An asparagine in a surface loop is the most distinctive residue of this site on a bacterial transcriptional regulator. Its side-chain amide and its backbone can each donate and accept hydrogen bonds.

Target sequence: MPEITRFYGIVIKMYFGDHLPPHFHAIYGEYVGMFNINTLEMIEGDLPKRAREMIIEWASKYQNELLDIWESQKFIRLPGLE

The binder is an antibody Fv, with its heavy chain (HC) and light chain (LC) each numbered sequentially.

Starting sequences: VH: QVQLQESGPGLVKPSETLSLTCTVSGFSVSNYSWHWVRQAPGKGLEWLGVIDRKGKTYYNTPFTSRLTISVDTSKNQFSLKLSSVTAADTAVYYCARIGHGGFGHWGQGTLVTVSS VL: EIVLTQSPDFQSVTPKEKVTITCRASQSAGFGLHWYQQKPDQSPKLLIKHISTLLSGIPSRFSGSGSGTDFTLTINSLEAEDAATYYCQQTNSYTVTFGQGTKLEIK

Structure prediction before any mutation:
């Protein structure tokens, strides 16, 4: 499974051929969330508030790259959150 | 190079099932999500539905009871069935795939006429 | 469901004039808003992805702008070959919707 990045115990993954909207999955321990890349809102799942905040902060820096990965289906690892 | 080609009967009788197939070249049908769009004569584009790589389907609300989208990986094809058709289902039917954020890949379209 | 409403439905335009087409979404589309051109008897052609990014080979007279629920396609100096129907599309939901279309004709 393509892992895009990880930081602070959070793992970011994307899958080929998935349904719309363009999305990624964030995994934090037992929690899993699915995030809309267009809006950066969590559209399914559950995550602790602090994890959601870090994911949104990271995704806002790399939103264009995430859209490019989704569109091209060429998985490139991205830097984590500092 | 990705190519999409619709095929199926051009004429369907009212109350019967409209059945179309999209043949995919250049990529495996298993690796993408696949869409159907139609356009009635002189009208706008209407999205019908999608099947994703896991076989999960999402249909436009008016079609949820009549529409089936499926994949045949052995033939590298995906298909549309629309049951209980009426004259209102007369349209050009397109298959499409996401590319460049929107639908970057379209078939040429096939006209299906619903008539006695 | 995100409903897209285009304006105008139809416009008759003189070559070299600026054309503006609007698309209003019933709820935010984020970056998931795209524009298509369709000429008679042809499949739609994707012009602009993600609000404002022109696809390769699309003339620079086309541009897109907007955010949230309000989006605009602009043709800065209309050419005769731009006579077509234009659609906005959203991909910000599990389902896809198109605007109803804007037909441009040459005077």

All structures and binding effects described here are computed predictions, not measurements. Initially, the LC loops gather around that asparagine, target N38, while the HC lies mainly along the target loop from F16 to L20. Each mutant is built on and compared with the template, the best design so far.

## LC A29V

LC A29V, in CDR-L1, far outperforms the starting design in silico and becomes the template. Alanine only grazes target N38, and valine adds an equally light contact with target T39. These contacts do not explain so large a gain, although the branched side chain may help shape the loop.

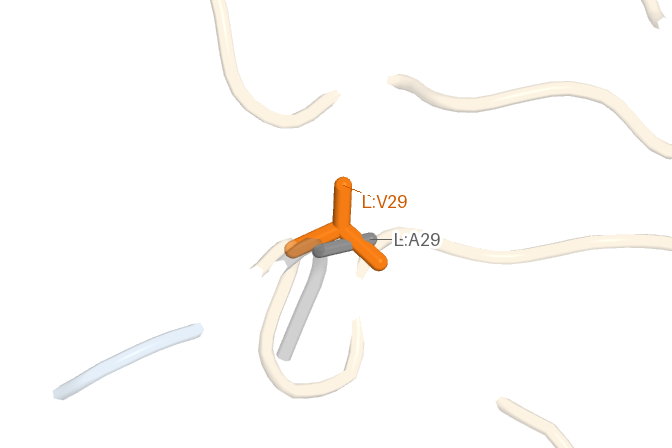
LC A29V, with the old side chain gray and the new one orange; target residues, blue in other close-ups, are too distant to appear. Throughout, dashed lines are the polar contacts of just the one model drawn; the description keeps to bonds found in a majority of the models.

## HC R53L

In CDR-H2, HC R53L is predicted to be deleterious, so arginine stays. Arginine hydrogen-bonds to the backbone of target F16, pairs its own backbone with target G17 and forms a salt bridge with target D18. Leucine merely rests against G17 and D18. The lost hydrogen bonds probably outweigh a new backbone bond between HC S33 and target G17.

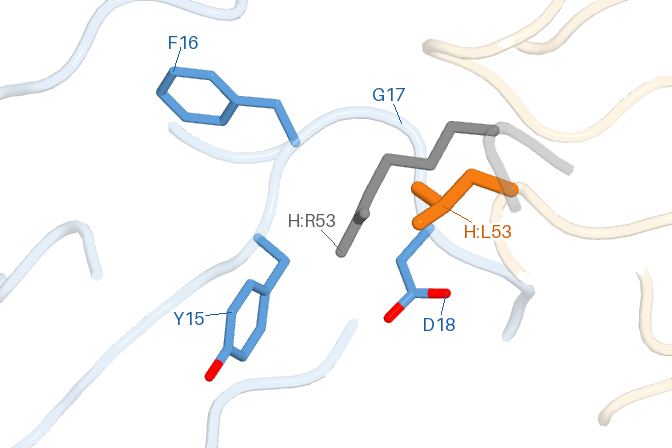
HC R53L beside target Y15, F16, G17 and D18.

## HC Y32D

The predicted effect of HC Y32D, in CDR-H1, is positive, and the replacement is carried forward. Tyrosine lies against target Q73, whereas aspartate hydrogen-bonds to it. A carboxylate is a good acceptor for a glutamine amide and may suit this polar spot better than an aromatic ring.

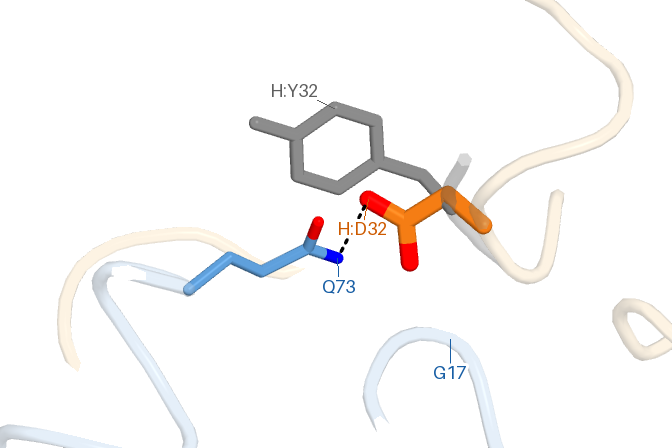
HC Y32D with target G17 and Q73.

## LC G30S + LC S93T

LC G30S + LC S93T is predicted to be severely damaging, and neither is kept. In CDR-L1, glycine hardly reaches target N38 and T39, while serine bonds to the N38 backbone and presses against T39. However, neighbouring LC F31 loses its backbone bond to N38. In CDR-L3, position 93 skims target P21 and L20 with either side chain. A disturbed CDR-L1 backbone is a plausible cause, but the two replacements cannot be separated.

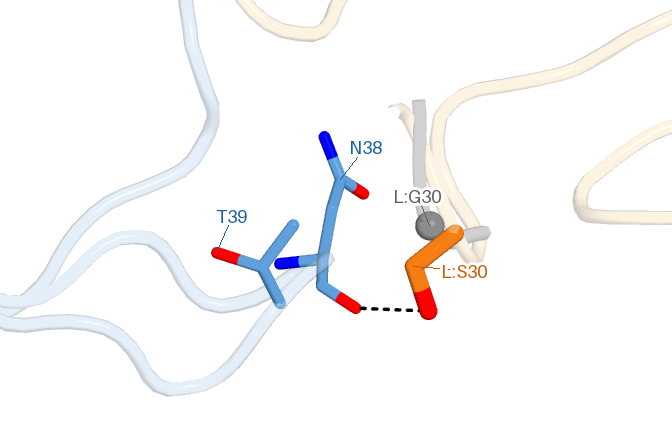
LC G30S next to target N38 and T39.

## HC N31Q + LC N92S

HC N31Q + LC N92S is predicted to be beneficial, and both enter the template. HC position 31, in CDR-H1, stays in marginal contact with target G17 and Q73. In CDR-L3, asparagine hydrogen-bonds to target N36 and N38; serine keeps both partners, now reaching N36 through its own backbone. The shorter side chain may fit more comfortably, though the gain belongs to the pair.

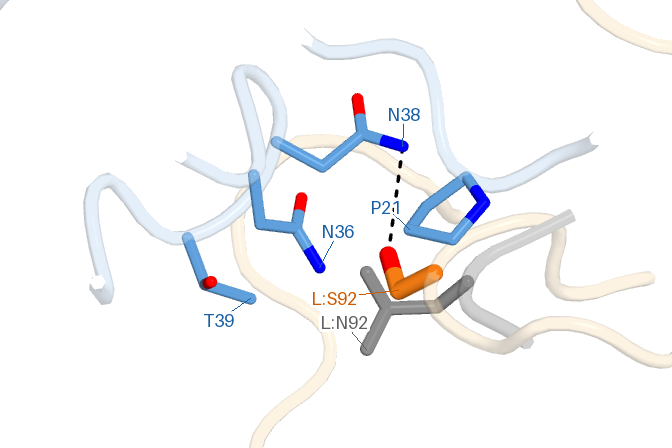
LC N92S among target P21, N36, N38 and T39.

## LC G32H

The CDR-L1 mutant LC G32H underperforms by a wide margin in silico and is set aside. Glycine uses its backbone to hydrogen-bond to target N38. The histidine mutant cannot be placed reliably on the target, so its contacts are unknown. There is probably no room for a ring where the backbone approaches so closely.

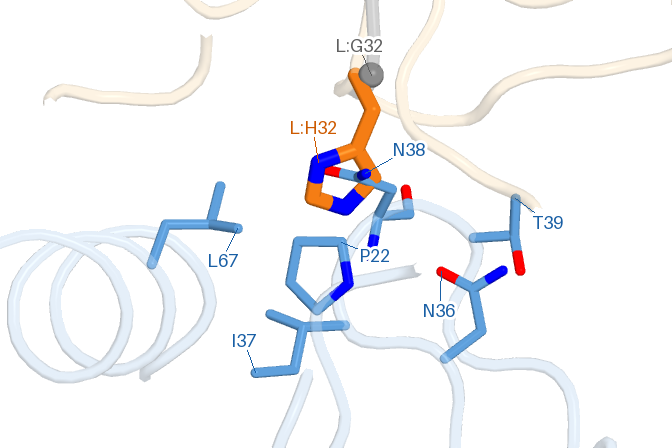
LC G32H laid onto the template's pose, near target P22, N36, I37, N38, T39 and L67.

## HC S33N

HC S33N, in CDR-H1, is predicted to be neutral, leaving the template unchanged. Like serine, asparagine bonds to the backbone of target G17 and D18. It also lies against target H19, which HC Y58 no longer does. Elsewhere, HC H100 gains a hydrogen bond to target W70, and HC D52 is no longer near the like charge of target D18. These changes appear to balance.

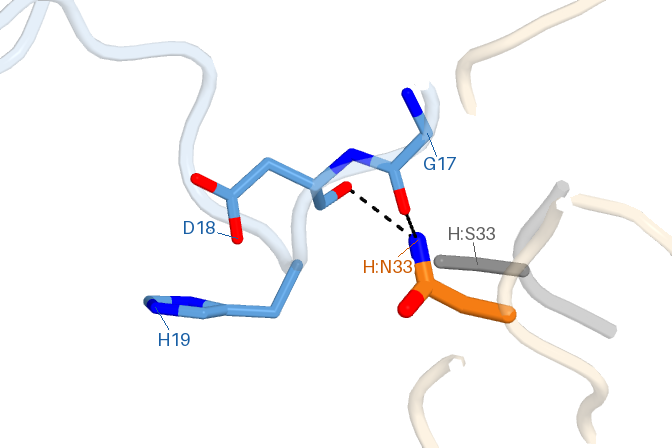
HC S33N alongside target G17, D18 and H19.

## LC S92A

For LC S92A, in CDR-L3, the predicted effect is strongly negative, and serine is retained. Alanine preserves the backbone bond to target N36 but loses the hydrogen bond to target N38. Because the replacement removes only a hydroxyl group, that side-chain bond is very likely important.

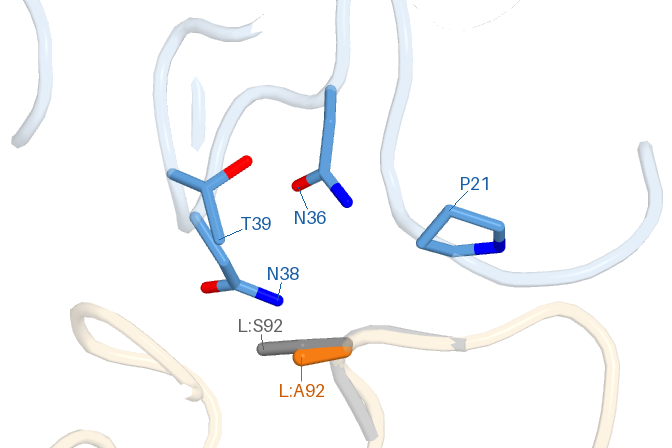
LC S92A with target P21, N36, N38 and T39.

## HC S33I + LC Y94I

Together, HC S33I + LC Y94I underperform the template in silico and are dropped. In CDR-H1, isoleucine cannot supply serine's hydrogen bonds to the backbone of target G17 and D18, and only brushes that loop. In CDR-L3, tyrosine covers target H19, P21 and M34 and bonds to target E44, whereas isoleucine keeps only the H19 contact. Either loss, or both, could be responsible.

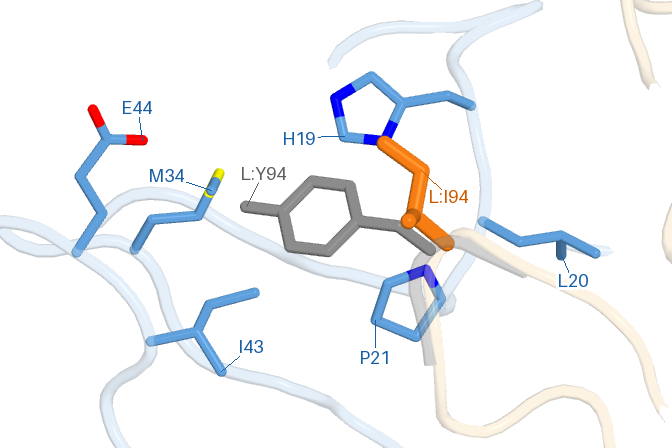
LC Y94I facing target H19, L20, P21, M34, I43 and E44.

## LC H50F

LC H50F, in CDR-L2, is predicted to be highly deleterious, so the template stands. Both rings sit against target L67, but only histidine can also hydrogen-bond to target E71. The bond from LC S92 to target N38 disappears too, suggesting that the cost spreads beyond the replaced residue.

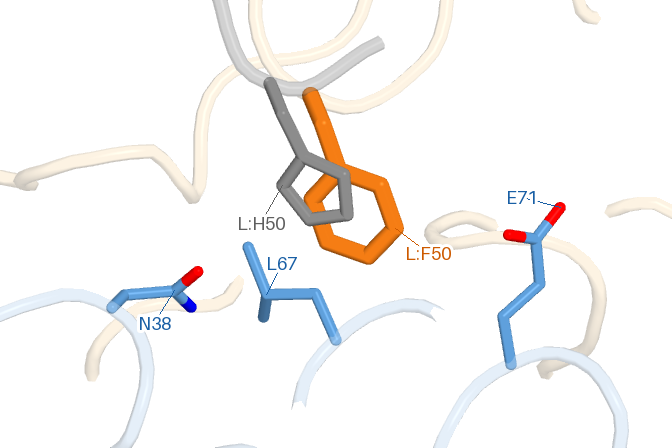
LC H50F near target N38, L67 and E71.

## LC F31R

In CDR-L1, LC F31R is predicted to be advantageous and joins the template. The backbone bond to target N38 persists, while phenylalanine's packing against target Q63 and L67 gives way to a hydrogen bond with target N64. A long polar side chain may better suit this partly polar helix surface. A new salt bridge between HC K54 and target D18 may also contribute.

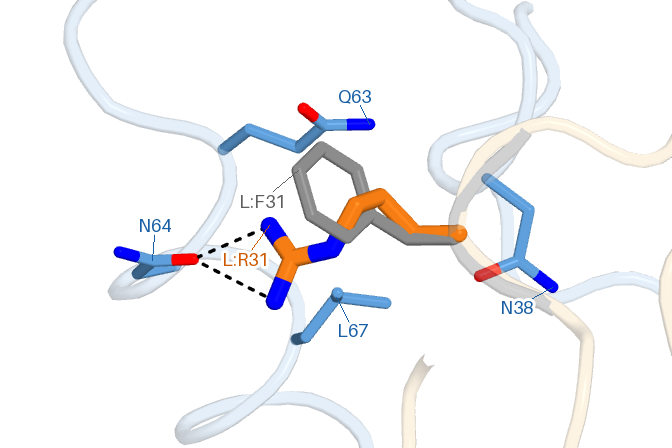
LC F31R with target N38, Q63, N64 and L67.

## HC R53N

HC R53N is predicted to be tolerated, but brings no gain and is not adopted. Asparagine reproduces arginine's bond to the backbone of target F16 and its contacts with target G17. CDR-H3 gains contacts with target G17, W70 and Q73 while losing its bond to target E71. Set beside leucine, this result suggests that HC position 53 needs a hydrogen-bond donor more than a charge.

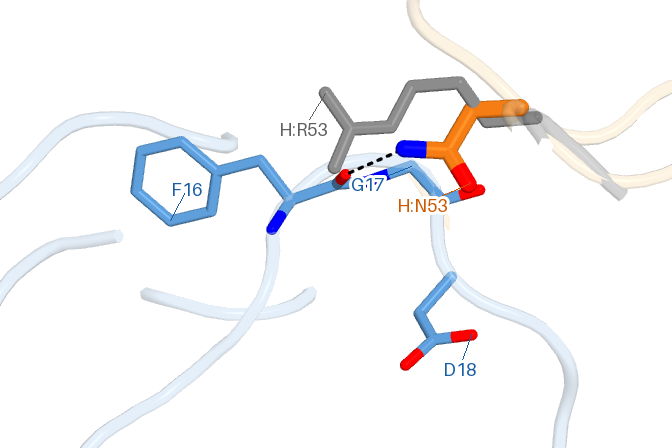
HC R53N against target F16, G17 and D18.

## HC Q31S

In silico, HC Q31S performs about as well as the template, which keeps glutamine. The backbone bond to target Q73 fades to slight contact with Q73 and G17, while LC Y94 picks up packing against target M34. Side-chain identity seems to matter little at this CDR-H1 position, at least between these polar residues.

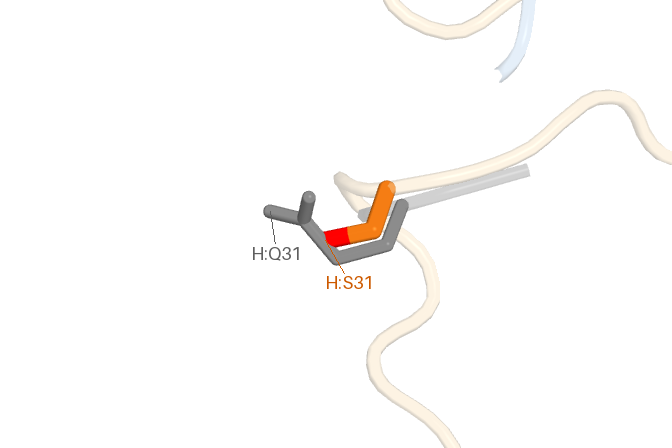
The old and new side chains of HC Q31S.

## HC R53K

The predicted effect of HC R53K is negligible, and arginine remains. Lysine likewise bonds to the backbone of target F16 and preserves the target G17 contacts, adding some packing against F16. Its amino group is another donor, consistent with the inference drawn from asparagine and leucine.

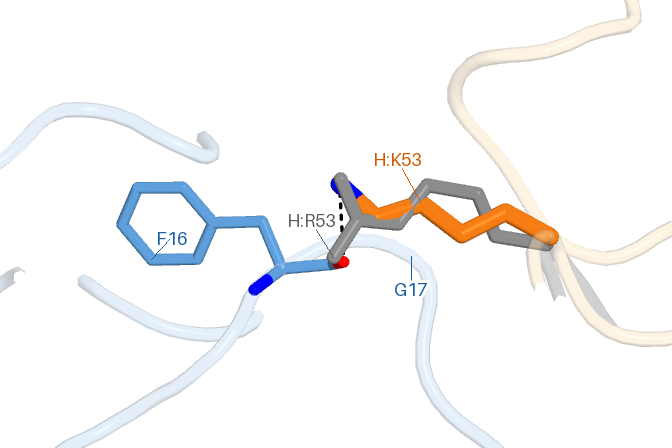
HC R53K beside target F16 and G17.

## HC G101R

HC G101R, in CDR-H3, is predicted to be damaging and is not carried forward. Glycine's backbone bonds to target E71. Arginine bonds to the backbones of target E71 and S72 and leans on S72, while its CDR-H3 neighbours gain contacts with target W70 and G17. The salt bridge from HC K54 to target D18 is lost, however. That loss, or strain from replacing a flexible glycine, may outweigh the added contacts.

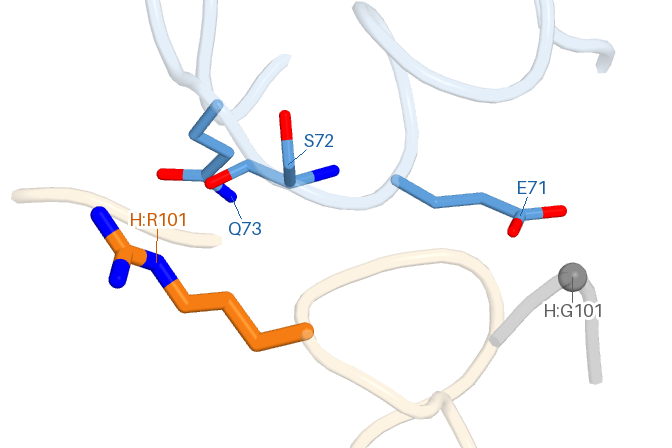
HC G101R near target E71, S72 and Q73, with the template laid onto the mutant's pose.

## HC S33Q

HC S33Q is predicted to be neutral, so serine stays in CDR-H1. Serine bonds to the backbone of target G17 and D18, and glutamine only to that of D18. Polar side chains of several lengths thus seem acceptable, perhaps because all reach the D18 backbone.

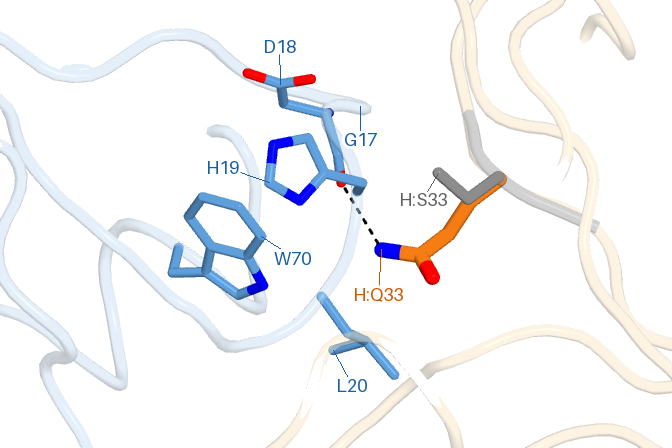
HC S33Q among target G17, D18, H19, L20 and W70.

## What the target wants

The best design carries HC N31Q + HC Y32D + LC A29V + LC F31R + LC N92S. It far outperforms the starting design in silico, and its interface is modelled with confidence.

Final sequences: VH: QVQLQESGPGLVKPSETLSLTCTVSGFSVSQDSWHWVRQAPGKGLEWLGVIDRKGKTYYNTPFTSRLTISVDTSKNQFSLKLSSVTAADTAVYYCARIGHGGFGHWGQGTLVTVSS VL: EIVLTQSPDFQSVTPKEKVTITCRASQSVGRGLHWYQQKPDQSPKLLIKHISTLLSGIPSRFSGSGSGTDFTLTINSLEAEDAATYYCQQTSSYTVTFGQGTKLEIK

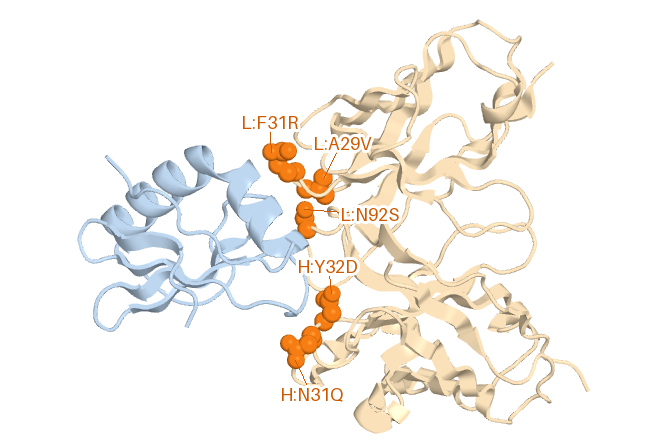
The final complex, with the target pale blue, the binder pale orange and side chains that differ from the start as orange spheres.

The predictions favor a close network of hydrogen bonds around target N36 and N38. It draws on the backbones of LC R31 and T91 and a hydrogen-bonding side chain at LC 92, with valine preferred nearby at LC 29 and glycine at LC 32. Along the target helix, they favor arginine at LC 31 for N64 and histidine at LC 50 for L67 and E71, which also pairs with LC K49.

The target loop from F16 to P21 is best met by donors at HC 33 and 53 for its backbone, with HC Y58, HC I98 and LC Y94 covering H19, L20 and P21 and HC K54 pairing with D18. Aspartate at HC 32 suits target Q73.

The predictions disfavor nonpolar replacements for hydrogen-bonding side chains, as at HC 53, LC 50 and LC 92. They also disfavor bulky residues in place of the glycines at LC 32 and HC 101, even where the larger residue adds contacts.